# Fitting a nanobody to an acidic site on an Frd2 domain-containing protein

A surface crowded with carboxylates is awkward to bind. Each acid that gets covered gives up water and needs a polar partner in return, while the nonpolar patches between the acids call for quite different side chains. That was the problem posed by this site on an Frd2 domain-containing protein.

Target sequence: METGKTYVLDPAAKKRFIADCPDDNSRMVKLMEQHGSSFKVLDMCYIDGDYFVEKVEMKDGTILDSMDDADEYFELAEGEFRHFLEVDEDAPVVDTQTIHVQVNHKNAAEVIALIKATFGI

Starting nanobody: QVQLQESGGGLVQPGGSLRLSCAASGRTFSSHAMGWFRQAPGKGREFVASISWNGGSTDYTDSVKGRFTISRDNAKNTMYLQMNNLKPEDTATYYCARAERRLQTLTLRTAAHWGQGTQVTVSS

The predicted pose of the binder on its target:
Amino acid sequence: METGKTYVLDPAAKKRFIADCPDDNSRMVKLMEQHGSSFKVLDMCYIDGDYFVEKVEMKDGTILDSMDDADEYFELAEGEFRHFLEVDEDAPVVDTQTIHVQVNHKNAAEVIALIKATFGI
Amino acid sequence: QVQLQESGGGLVQPGGSLRLSCAASGRTFSSHAMGWFRQAPGKGREFVASISWNGGSTDYTDSVKGRFTISRDNAKNTMYLQMNNLKPEDTATYYCARAERRLQTLTLRTAAHWGQGTQVTVSS
Repeated sequence: METGKTYVLDPAAKKRFIADCPDDNSRMVKLMEQHGSSFKVLDMCYIDGDYFVEKVEMKDGTILDSMDDADEYFELAEGEFRHFLEVDEDAPVVDTQTIHVQVNHKNAAEVIALIKATFGI
Repeated sequence: QVQLQESGGGLVQPGGSLRLSCAASGRTFSSHAMGWFRQAPGKGREFVASISWNGGSTDYTDSVKGRFTISRDNAKNTMYLQMNNLKPEDTATYYCARAERRLQTLTLRTAAHWGQGTQVTVSS
């Protein structure tokens, strides 16, 4: 992980990430999902041979850091970095949201409107 | 803020036992290493014992191995030090401490949150 870059928890690694520290990592997964899932790394530190992510900006603009002593406490240790994927902010958003609709001549206009509303097109 | 509060200190005869408790308040007990340090009058603070976030790894200073046992109960946000076969040399103020970062090993360098201390006196 690097300051200034954007990351997301790999959906395939979610269980492994939680297993590294079940109570705290379950909380952080919910916290990330509440704020748009992806985050930009704002601050890192290096202490006693390990890197830590100590401040991030979530997709919705919320700042999470390791200075908060409540439910919004957020910190990633270097051993946890392997569970995250770098997101290219200039590439098209990889959206895992899927809708399943049956389309025919009777509903095609409504389905087009639904697609536009669902994906913000 | 994380707050740490020790209890269970007191006066005990040589060969006796005490159990120290450290109650943690705040957001994250179960992701941080915890431990015990002690300071005798006129001496620096020294490491006694540490326990990893999940209790899977423990470490002790040589002079307490086999006599002291560190444990934690993450459901109660509490860490313990069982001290058996106490000696006059164990007389000190005992401090609980938490590592600064998640999943970090606790050392004197990485300890960032400290309790107020509890006195243990071993005397005839």

All structures and binding effects described here were computed, not measured.

In the starting model, CDR3 reached across the target from Ile47 and Asp48 to Ala77 and Glu80. CDR1 lay against the target's Asp24, Ala70 and Tyr73, and CDR2 against its Cys21. Each variant was made from the running best, initially this starting design. Throughout, edited residues belong to the binder, and the partners they touched belong to the target.

## 1. Arginines 101 and 102 to tyrosine

In CDR3, Arg101 lay against Ile47 and Phe52, formed salt bridges with Glu54 and Glu75, and hydrogen-bonded to Ser66. Arg102 paired with Asp24 and Glu80, rested on Tyr73, and hydrogen-bonded to Asn25 and the Glu75 backbone. Changing both to tyrosine greatly weakened predicted binding. No reliable pose emerged, probably because neutral rings could not replace cations among so many acids.

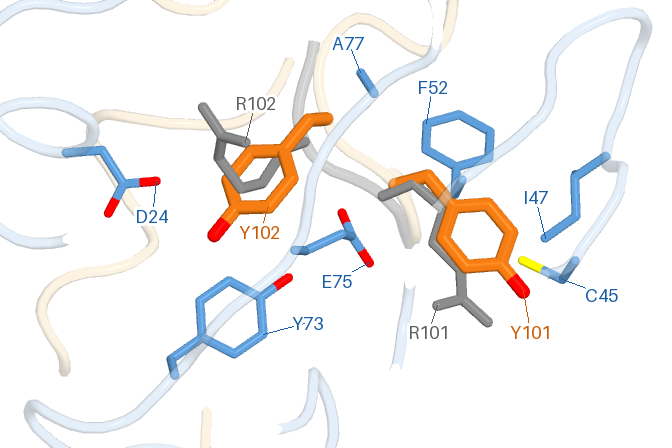
Arginines 101 and 102 to tyrosine, laid onto the earlier pose, with old side chains gray, new ones orange and target residues, including Asp24, Phe52 and Glu75, blue. Here and below, any dashes link polar atoms that lie close in one sampled model; some don't hold up in repeat predictions, and the text doesn't count them.

## 2. Serine 30 to threonine, arginine 102 to phenylalanine

Ser30 in CDR1 only grazed Cys21 and Asp23, whereas Arg102 linked Asp24 and Glu80. The predicted affinity of this variant trailed that of the running best by a wide margin. Its placement on the target was uncertain, so keeping the binder's Arg101 was not enough to offset these edits.

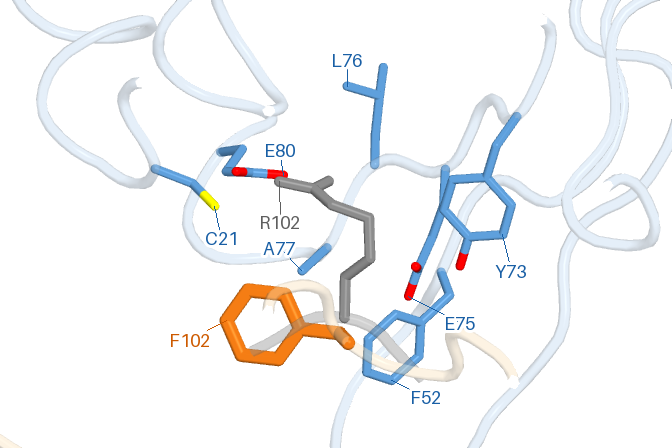
Arginine 102 to phenylalanine, near the target's Tyr73, Glu75 and Glu80.

## 3. Serine 31 to arginine, arginine 102 to tryptophan

Ser31 in CDR1 and Arg102 both leaned on Asp24. Against the target, the edited form was predicted to perform far worse than the running best. It found no convincing binding mode despite an unchanged net charge, which suggested that the location of a cation mattered.

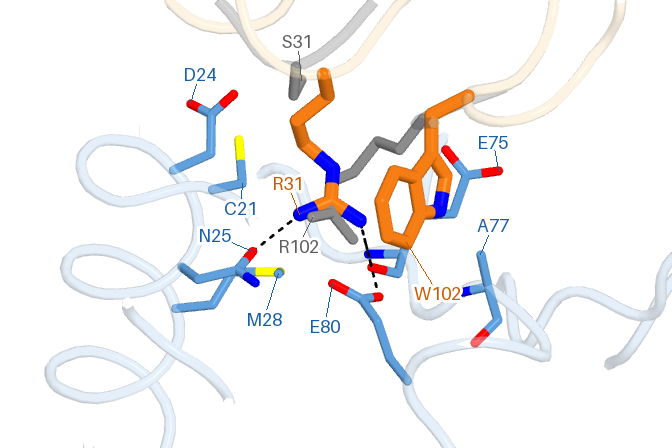
Serine 31 to arginine and arginine 102 to tryptophan, with the target's Asp24, Asn25 and Glu80.

## 4. Threonine 28 to arginine, arginine 102 to threonine

Thr28 in CDR1 touched Tyr73, as did Arg102 from its place among the acids. Once the two were exchanged, computed affinity was much lower. The complex could not be modelled reliably. Threonine was presumably too short to span the carboxylates, and it brought them no charge.

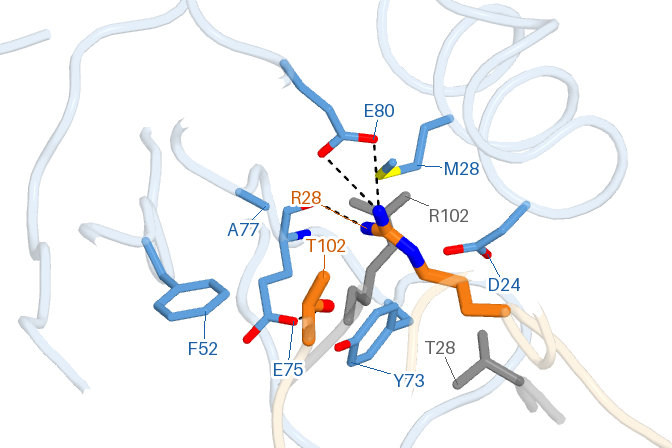
Threonine 28 to arginine and arginine 102 to threonine, with the target's Asp24, Tyr73 and Glu80.

## 5. Arginine 27 to asparagine, arginine 102 to glutamine

The binder's Arg27 in CDR1 rested on Ala70, and Arg102 supplied both hydrogen bonds and salt bridges. Introducing the two amides was a major setback for predicted binding. The pose was again unresolved. Hydrogen bonding without charge may have been inadequate at 102, although the variant also lost a cation at 27.

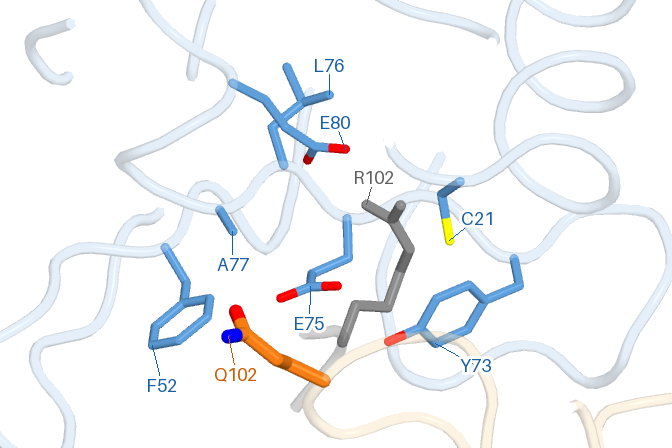
Arginine 102 to glutamine, beside the target's Tyr73, Glu75 and Glu80.

## 6. Serine 31 to alanine, tryptophan 53 to phenylalanine

Ser31 sat against Asp24, and Trp53 in CDR2 against Cys21. Trimming both improved predicted binding, and this variant became the running best. Ala31 and Phe53 kept the same partners, so the contacts did not explain the gain. A closer fit or one less hydroxyl to desolvate was plausible, but neither edit was tested alone.

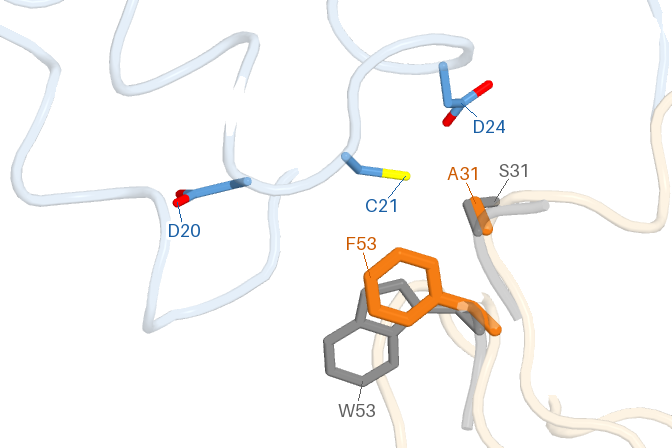
Serine 31 to alanine and tryptophan 53 to phenylalanine, with the target's Asp20, Cys21 and Asp24.

## 7. Serine 30 to proline, phenylalanine 53 to leucine

Ser30 brushed Cys21 and Asp23, while Phe53 lay on Cys21. The modelled affinity conferred by these edits fell far below that of the running best. Pro30 skimmed Asp23 and Asp24, and Leu53 still reached Cys21, but the binder's Leu103 lost its contact with that cysteine. Proline may have distorted CDR1, or leucine may have been a poor substitute for a flat ring.

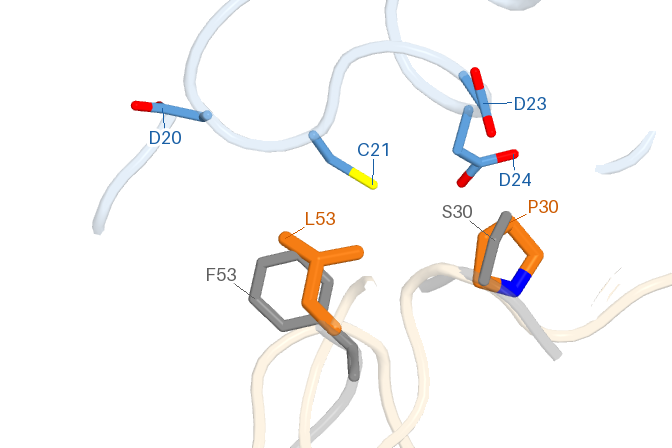
Serine 30 to proline and phenylalanine 53 to leucine, facing the target's Cys21, Asp23 and Asp24.

## 8. Glycine 26 to arginine, leucine 103 to methionine

Gly26 in CDR1 scarcely reached Asp69, and Leu103 in CDR3 nestled among Cys21, Ala77 and Glu80. This form was predicted to perform about on a par with the running best and was not kept. Arg26 only brushed Ala70, Met103 traded Cys21 for Asp20, and the binder's His32 settled on Tyr73. Position 103 apparently tolerated another hydrophobic side chain of similar size.

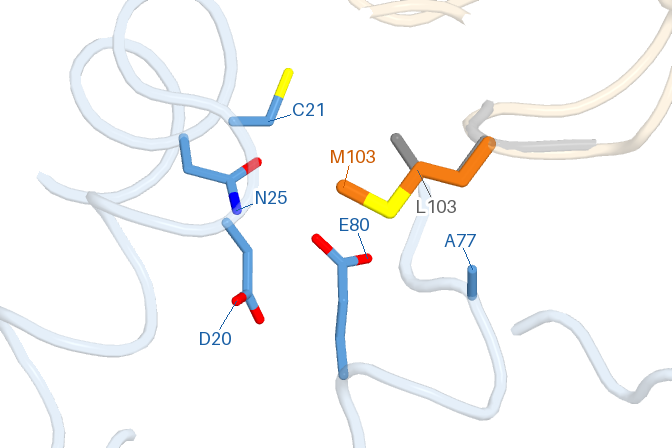
Leucine 103 to methionine, among the target's Asp20, Cys21, Ala77 and Glu80.

## 9. Glycine 26 to arginine, glutamine 104 to methionine

Gly26 lay at the fringe of Asp69, and Gln104 in CDR3 made only glancing contact with Ile47 and Phe52. With both edits in the sequence, predicted affinity was higher, and both were carried forward.

Met104 now packed against Ile47 and Phe52, a hydrophobic strand surface well suited to a flexible thioether. Arg26 hardly engaged Asp69 and Ala70, but the binder's His32 gained packing and a hydrogen bond with Tyr73. Covering the nonpolar patch was an attractive explanation, though the two edits were not separated.

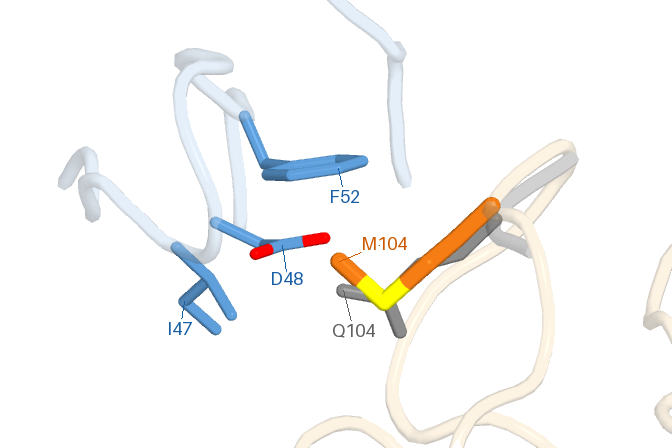
Glutamine 104 to methionine, beside the target's Ile47, Asp48 and Phe52.

## 10. Threonine 28 to valine, arginine 109 to lysine

Thr28 by now touched Asp69 as well as Tyr73, and Arg109 in CDR3 formed a salt bridge with Asp48. Together the edits were roughly neutral for predicted binding, and the running best stood. Val28 kept both partners, as its similar shape would suggest, while Lys109 made no lasting contact. The Asp48 salt bridge therefore seemed dispensable, unless valine masked its loss.

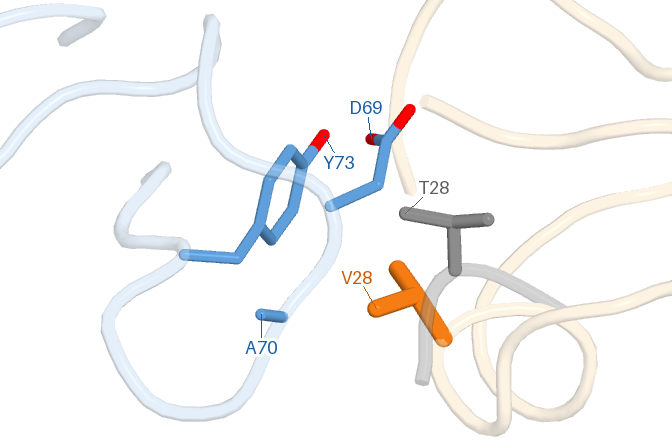
Threonine 28 to valine, with the target's Asp69, Ala70 and Tyr73.

## 11. Serine 30 to aspartate, alanine 31 to methionine

Ser30 skirted Cys21, Asp23 and Asp24, and Ala31 sat directly on Asp24. These edits sharply weakened modelled binding. Asp30 came close to the like-charged Asp23, while Met31 touched Asp24 and Tyr73. Repulsion, crowding at 31, or both probably outweighed the added packing.

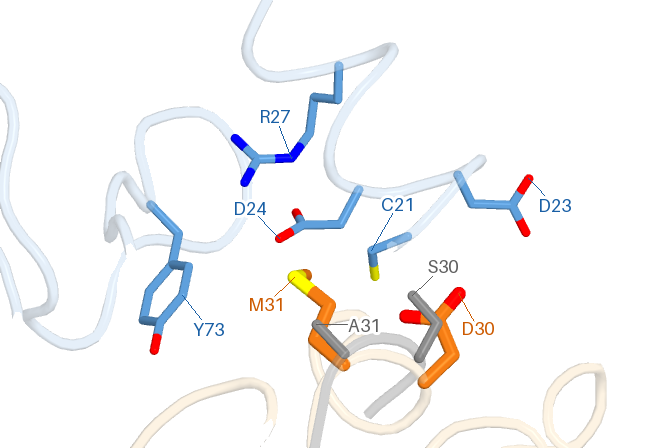
Serine 30 to aspartate and alanine 31 to methionine, near the target's Asp23, Asp24 and Tyr73.

## 12. Alanine 31 to proline, leucine 103 to asparagine

Ala31 contacted Asp24, and Leu103 occupied the space by Cys21, Ala77 and Glu80. The affinity expected from this pair lagged far behind that of the running best. There was no trustworthy pose to inspect. Proline could have strained CDR1, and asparagine could have cost CDR3 its nonpolar packing at 103.

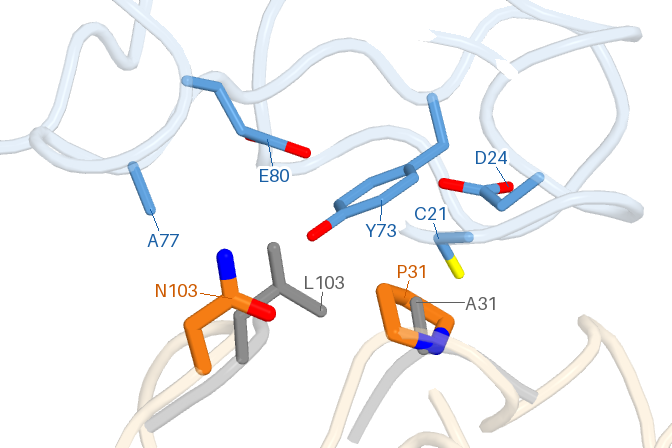
Alanine 31 to proline and leucine 103 to asparagine, with the target's Cys21, Asp24, Ala77 and Glu80.

## 13. Arginine 27 to glutamine, arginine 102 to alanine

The binder's Arg27 had by this stage formed a salt bridge with Asp71, and Arg102 still held Asp24 and Glu80. In the prediction, this form fared much worse than the running best. It could not be placed with confidence, consistent with several acids losing their partners at once.

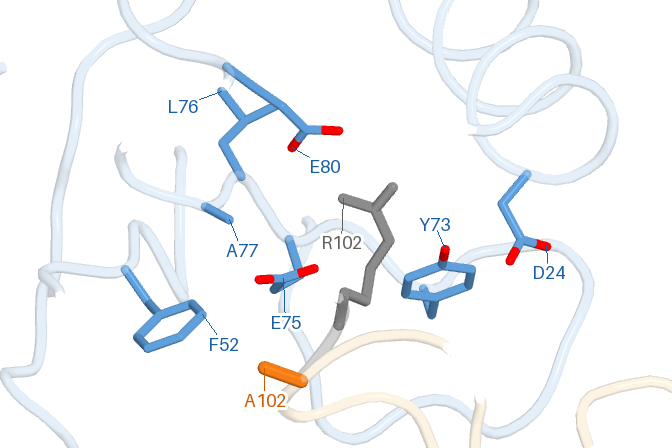
Arginine 102 to alanine, amid the target's Asp24, Glu75 and Glu80.

## 14. Arginine 27 to serine, leucine 103 to glutamine

The binder's Arg27 paired with Asp71, and Leu103 touched Cys21, Ala77 and Glu80. Once both were replaced, predicted affinity was far lower. Ser27 merely grazed Ala70, and Gln103 hydrogen-bonded to Glu80 but left Cys21 and Ala77. The new bond apparently could not repay the combined loss of packing and a salt bridge.

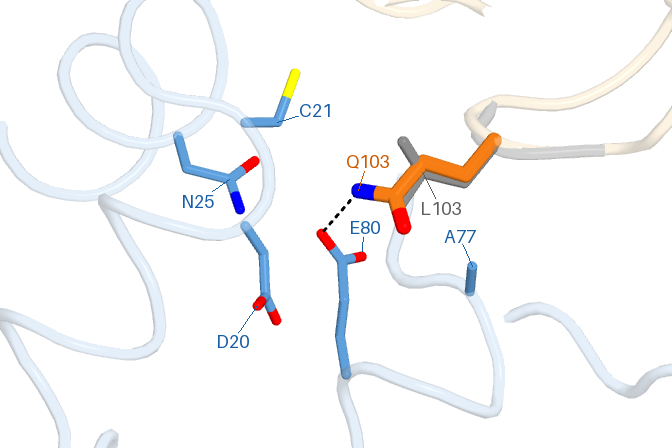
Leucine 103 to glutamine, near the target's Cys21, Ala77 and Glu80.

## 15. Arginine 26 to glycine, threonine 105 to proline

Arg26 lay loosely by Asp69 and Ala70, and Thr105 in CDR3 had no persistent partner. Introduced into this binder, the pair was an improvement for predicted binding and gave the new running best.

Gly26 hardly touched Asp69, and Pro105 stayed off the target. Nearby, the binder's Arg27 gained backbone hydrogen bonding to Asp69 and its Thr28 reached Asp24, while its His32 let go of Tyr73. The benefit was probably indirect: glycine may have let CDR1 settle, or proline may have stiffened CDR3.

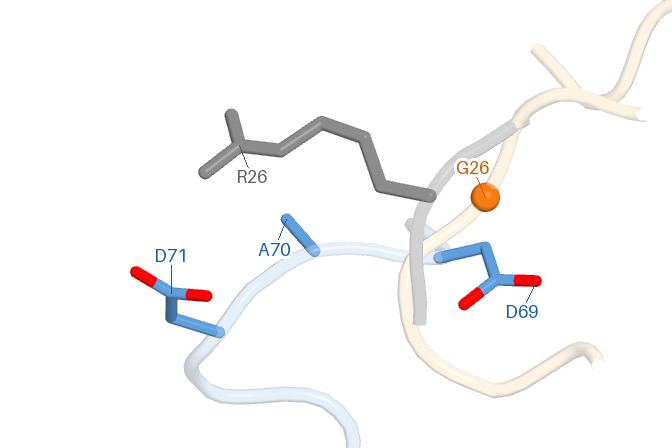
Arginine 26 to glycine, alongside the target's Asp69, Ala70 and Asp71.

## 16. Arginine 102 to lysine, methionine 104 to glutamine

Arg102 combined its polar network with packing on Tyr73, and Met104 covered Ile47 and Phe52. The two edits severely weakened computed binding. Lys102 retained the salt bridges and hydrogen bonds but lost Tyr73, and Gln104 kept only Phe52. Preserving charge was thus insufficient, and the likely cost lay in losing the flat guanidinium, the methionine packing, or both.

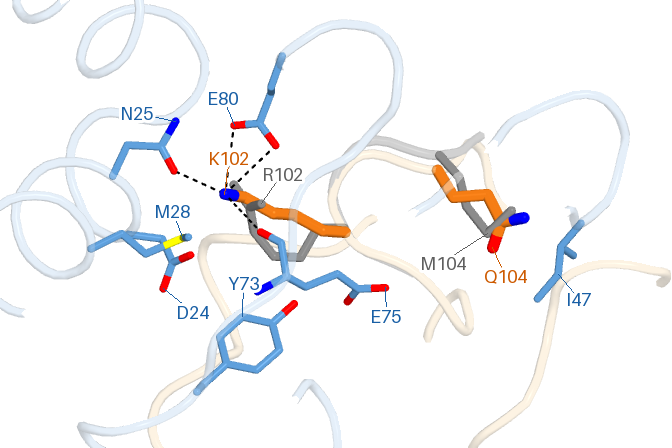
Arginine 102 to lysine and methionine 104 to glutamine, with the target's Asp24, Ile47, Tyr73 and Glu80.

## 17. Alanine 31 to serine, methionine 104 to glutamine

Ala31, on Asp24, and Met104, on Ile47 and Phe52, reverted to their starting identities. The resulting predicted affinity was far short of that of the running best. Ser31 still met Asp24, but Gln104 missed Ile47. The target's Asp69 also lost its backbone-to-backbone bond with the binder's Arg27 and its salt bridge with the binder's Arg98. Since Arg102 remained, a nonpolar side chain seemed important at one or both edited positions.

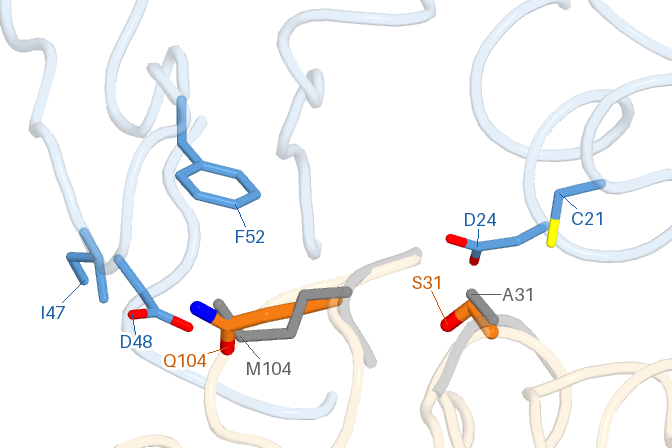
Alanine 31 to serine and methionine 104 to glutamine, with the target's Asp24, Ile47 and Phe52.

## 18. Alanine 31 to asparagine, arginine 109 to glutamine

Ala31 abutted Asp24, and Arg109 paired with Asp48. Against the target, this form was predicted to do far worse than the running best. Asn31 added a hydrogen bond to Asp24, but Gln109 found no stable partner, and the binder's Val2 and Arg27 lost their contacts with Asp69. Variant 10 had tolerated losing the Asp48 bridge, which hinted at crowding by asparagine, although glutamine also removed a charge that lysine had kept.

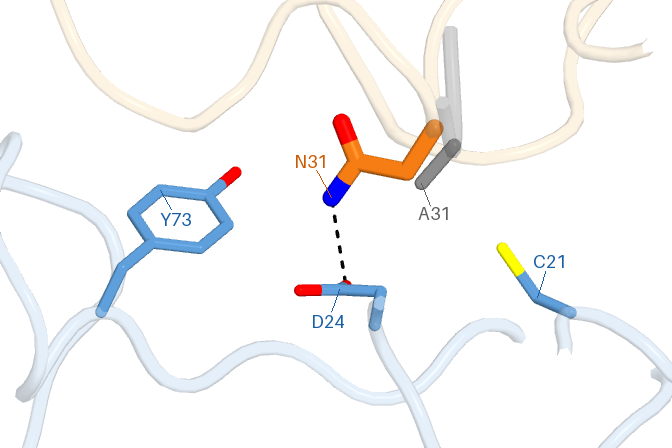
Alanine 31 to asparagine, next to the target's Cys21, Asp24 and Tyr73.

## What this target wanted from a binder

The best design overall was variant 15, predicted to bind far better than the start. It carried serine 31 to alanine, tryptophan 53 to phenylalanine, glutamine 104 to methionine and threonine 105 to proline.

Final sequence: QVQLQESGGGLVQPGGSLRLSCAASGRTFSAHAMGWFRQAPGKGREFVASISFNGGSTDYTDSVKGRFTISRDNAKNTMYLQMNNLKPEDTATYYCARAERRLMPLTLRTAAHWGQGTQVTVSS

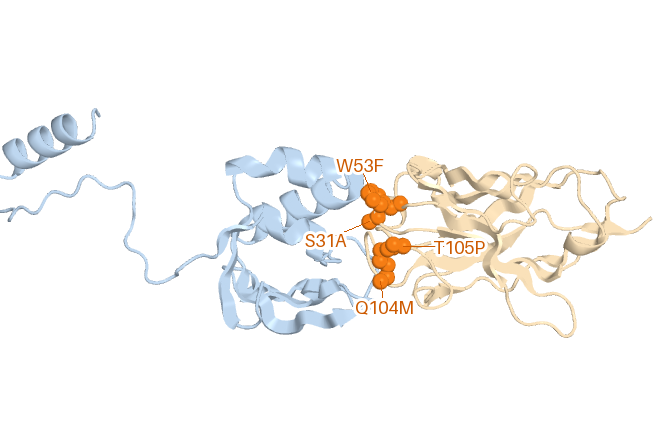
The whole final complex, with the target pale blue, the binder pale orange and side chains that differ from the start as orange spheres.

The predictions favored a CDR3 with two arginines followed by two hydrophobic residues. Arg101, never edited alone, engaged the target's Glu54 and Glu75, and Arg102 engaged its Asp24, Glu80 and Tyr73. Every variant lacking Arg102 scored far worse, though each carried a second edit. Leucine or methionine suited position 103, by the target's Ala77, and methionine suited 104, over its Ile47 and Phe52.

Around that core, the favored binder had a small alanine at 31, phenylalanine at 53, glycine at 26 and proline at 105, with its Arg27 and Thr28 holding the target's Asp69 loop. Valine at 28 and lysine at 109 were tolerated together.

The predictions argued against replacing Arg102, even with lysine. With the caution due to paired edits, they also disfavored amides at 103 or 104, proline at 30 or 31, larger residues at 31, leucine at 53, loss of the binder's Arg27, and an acid facing the target's Asp23.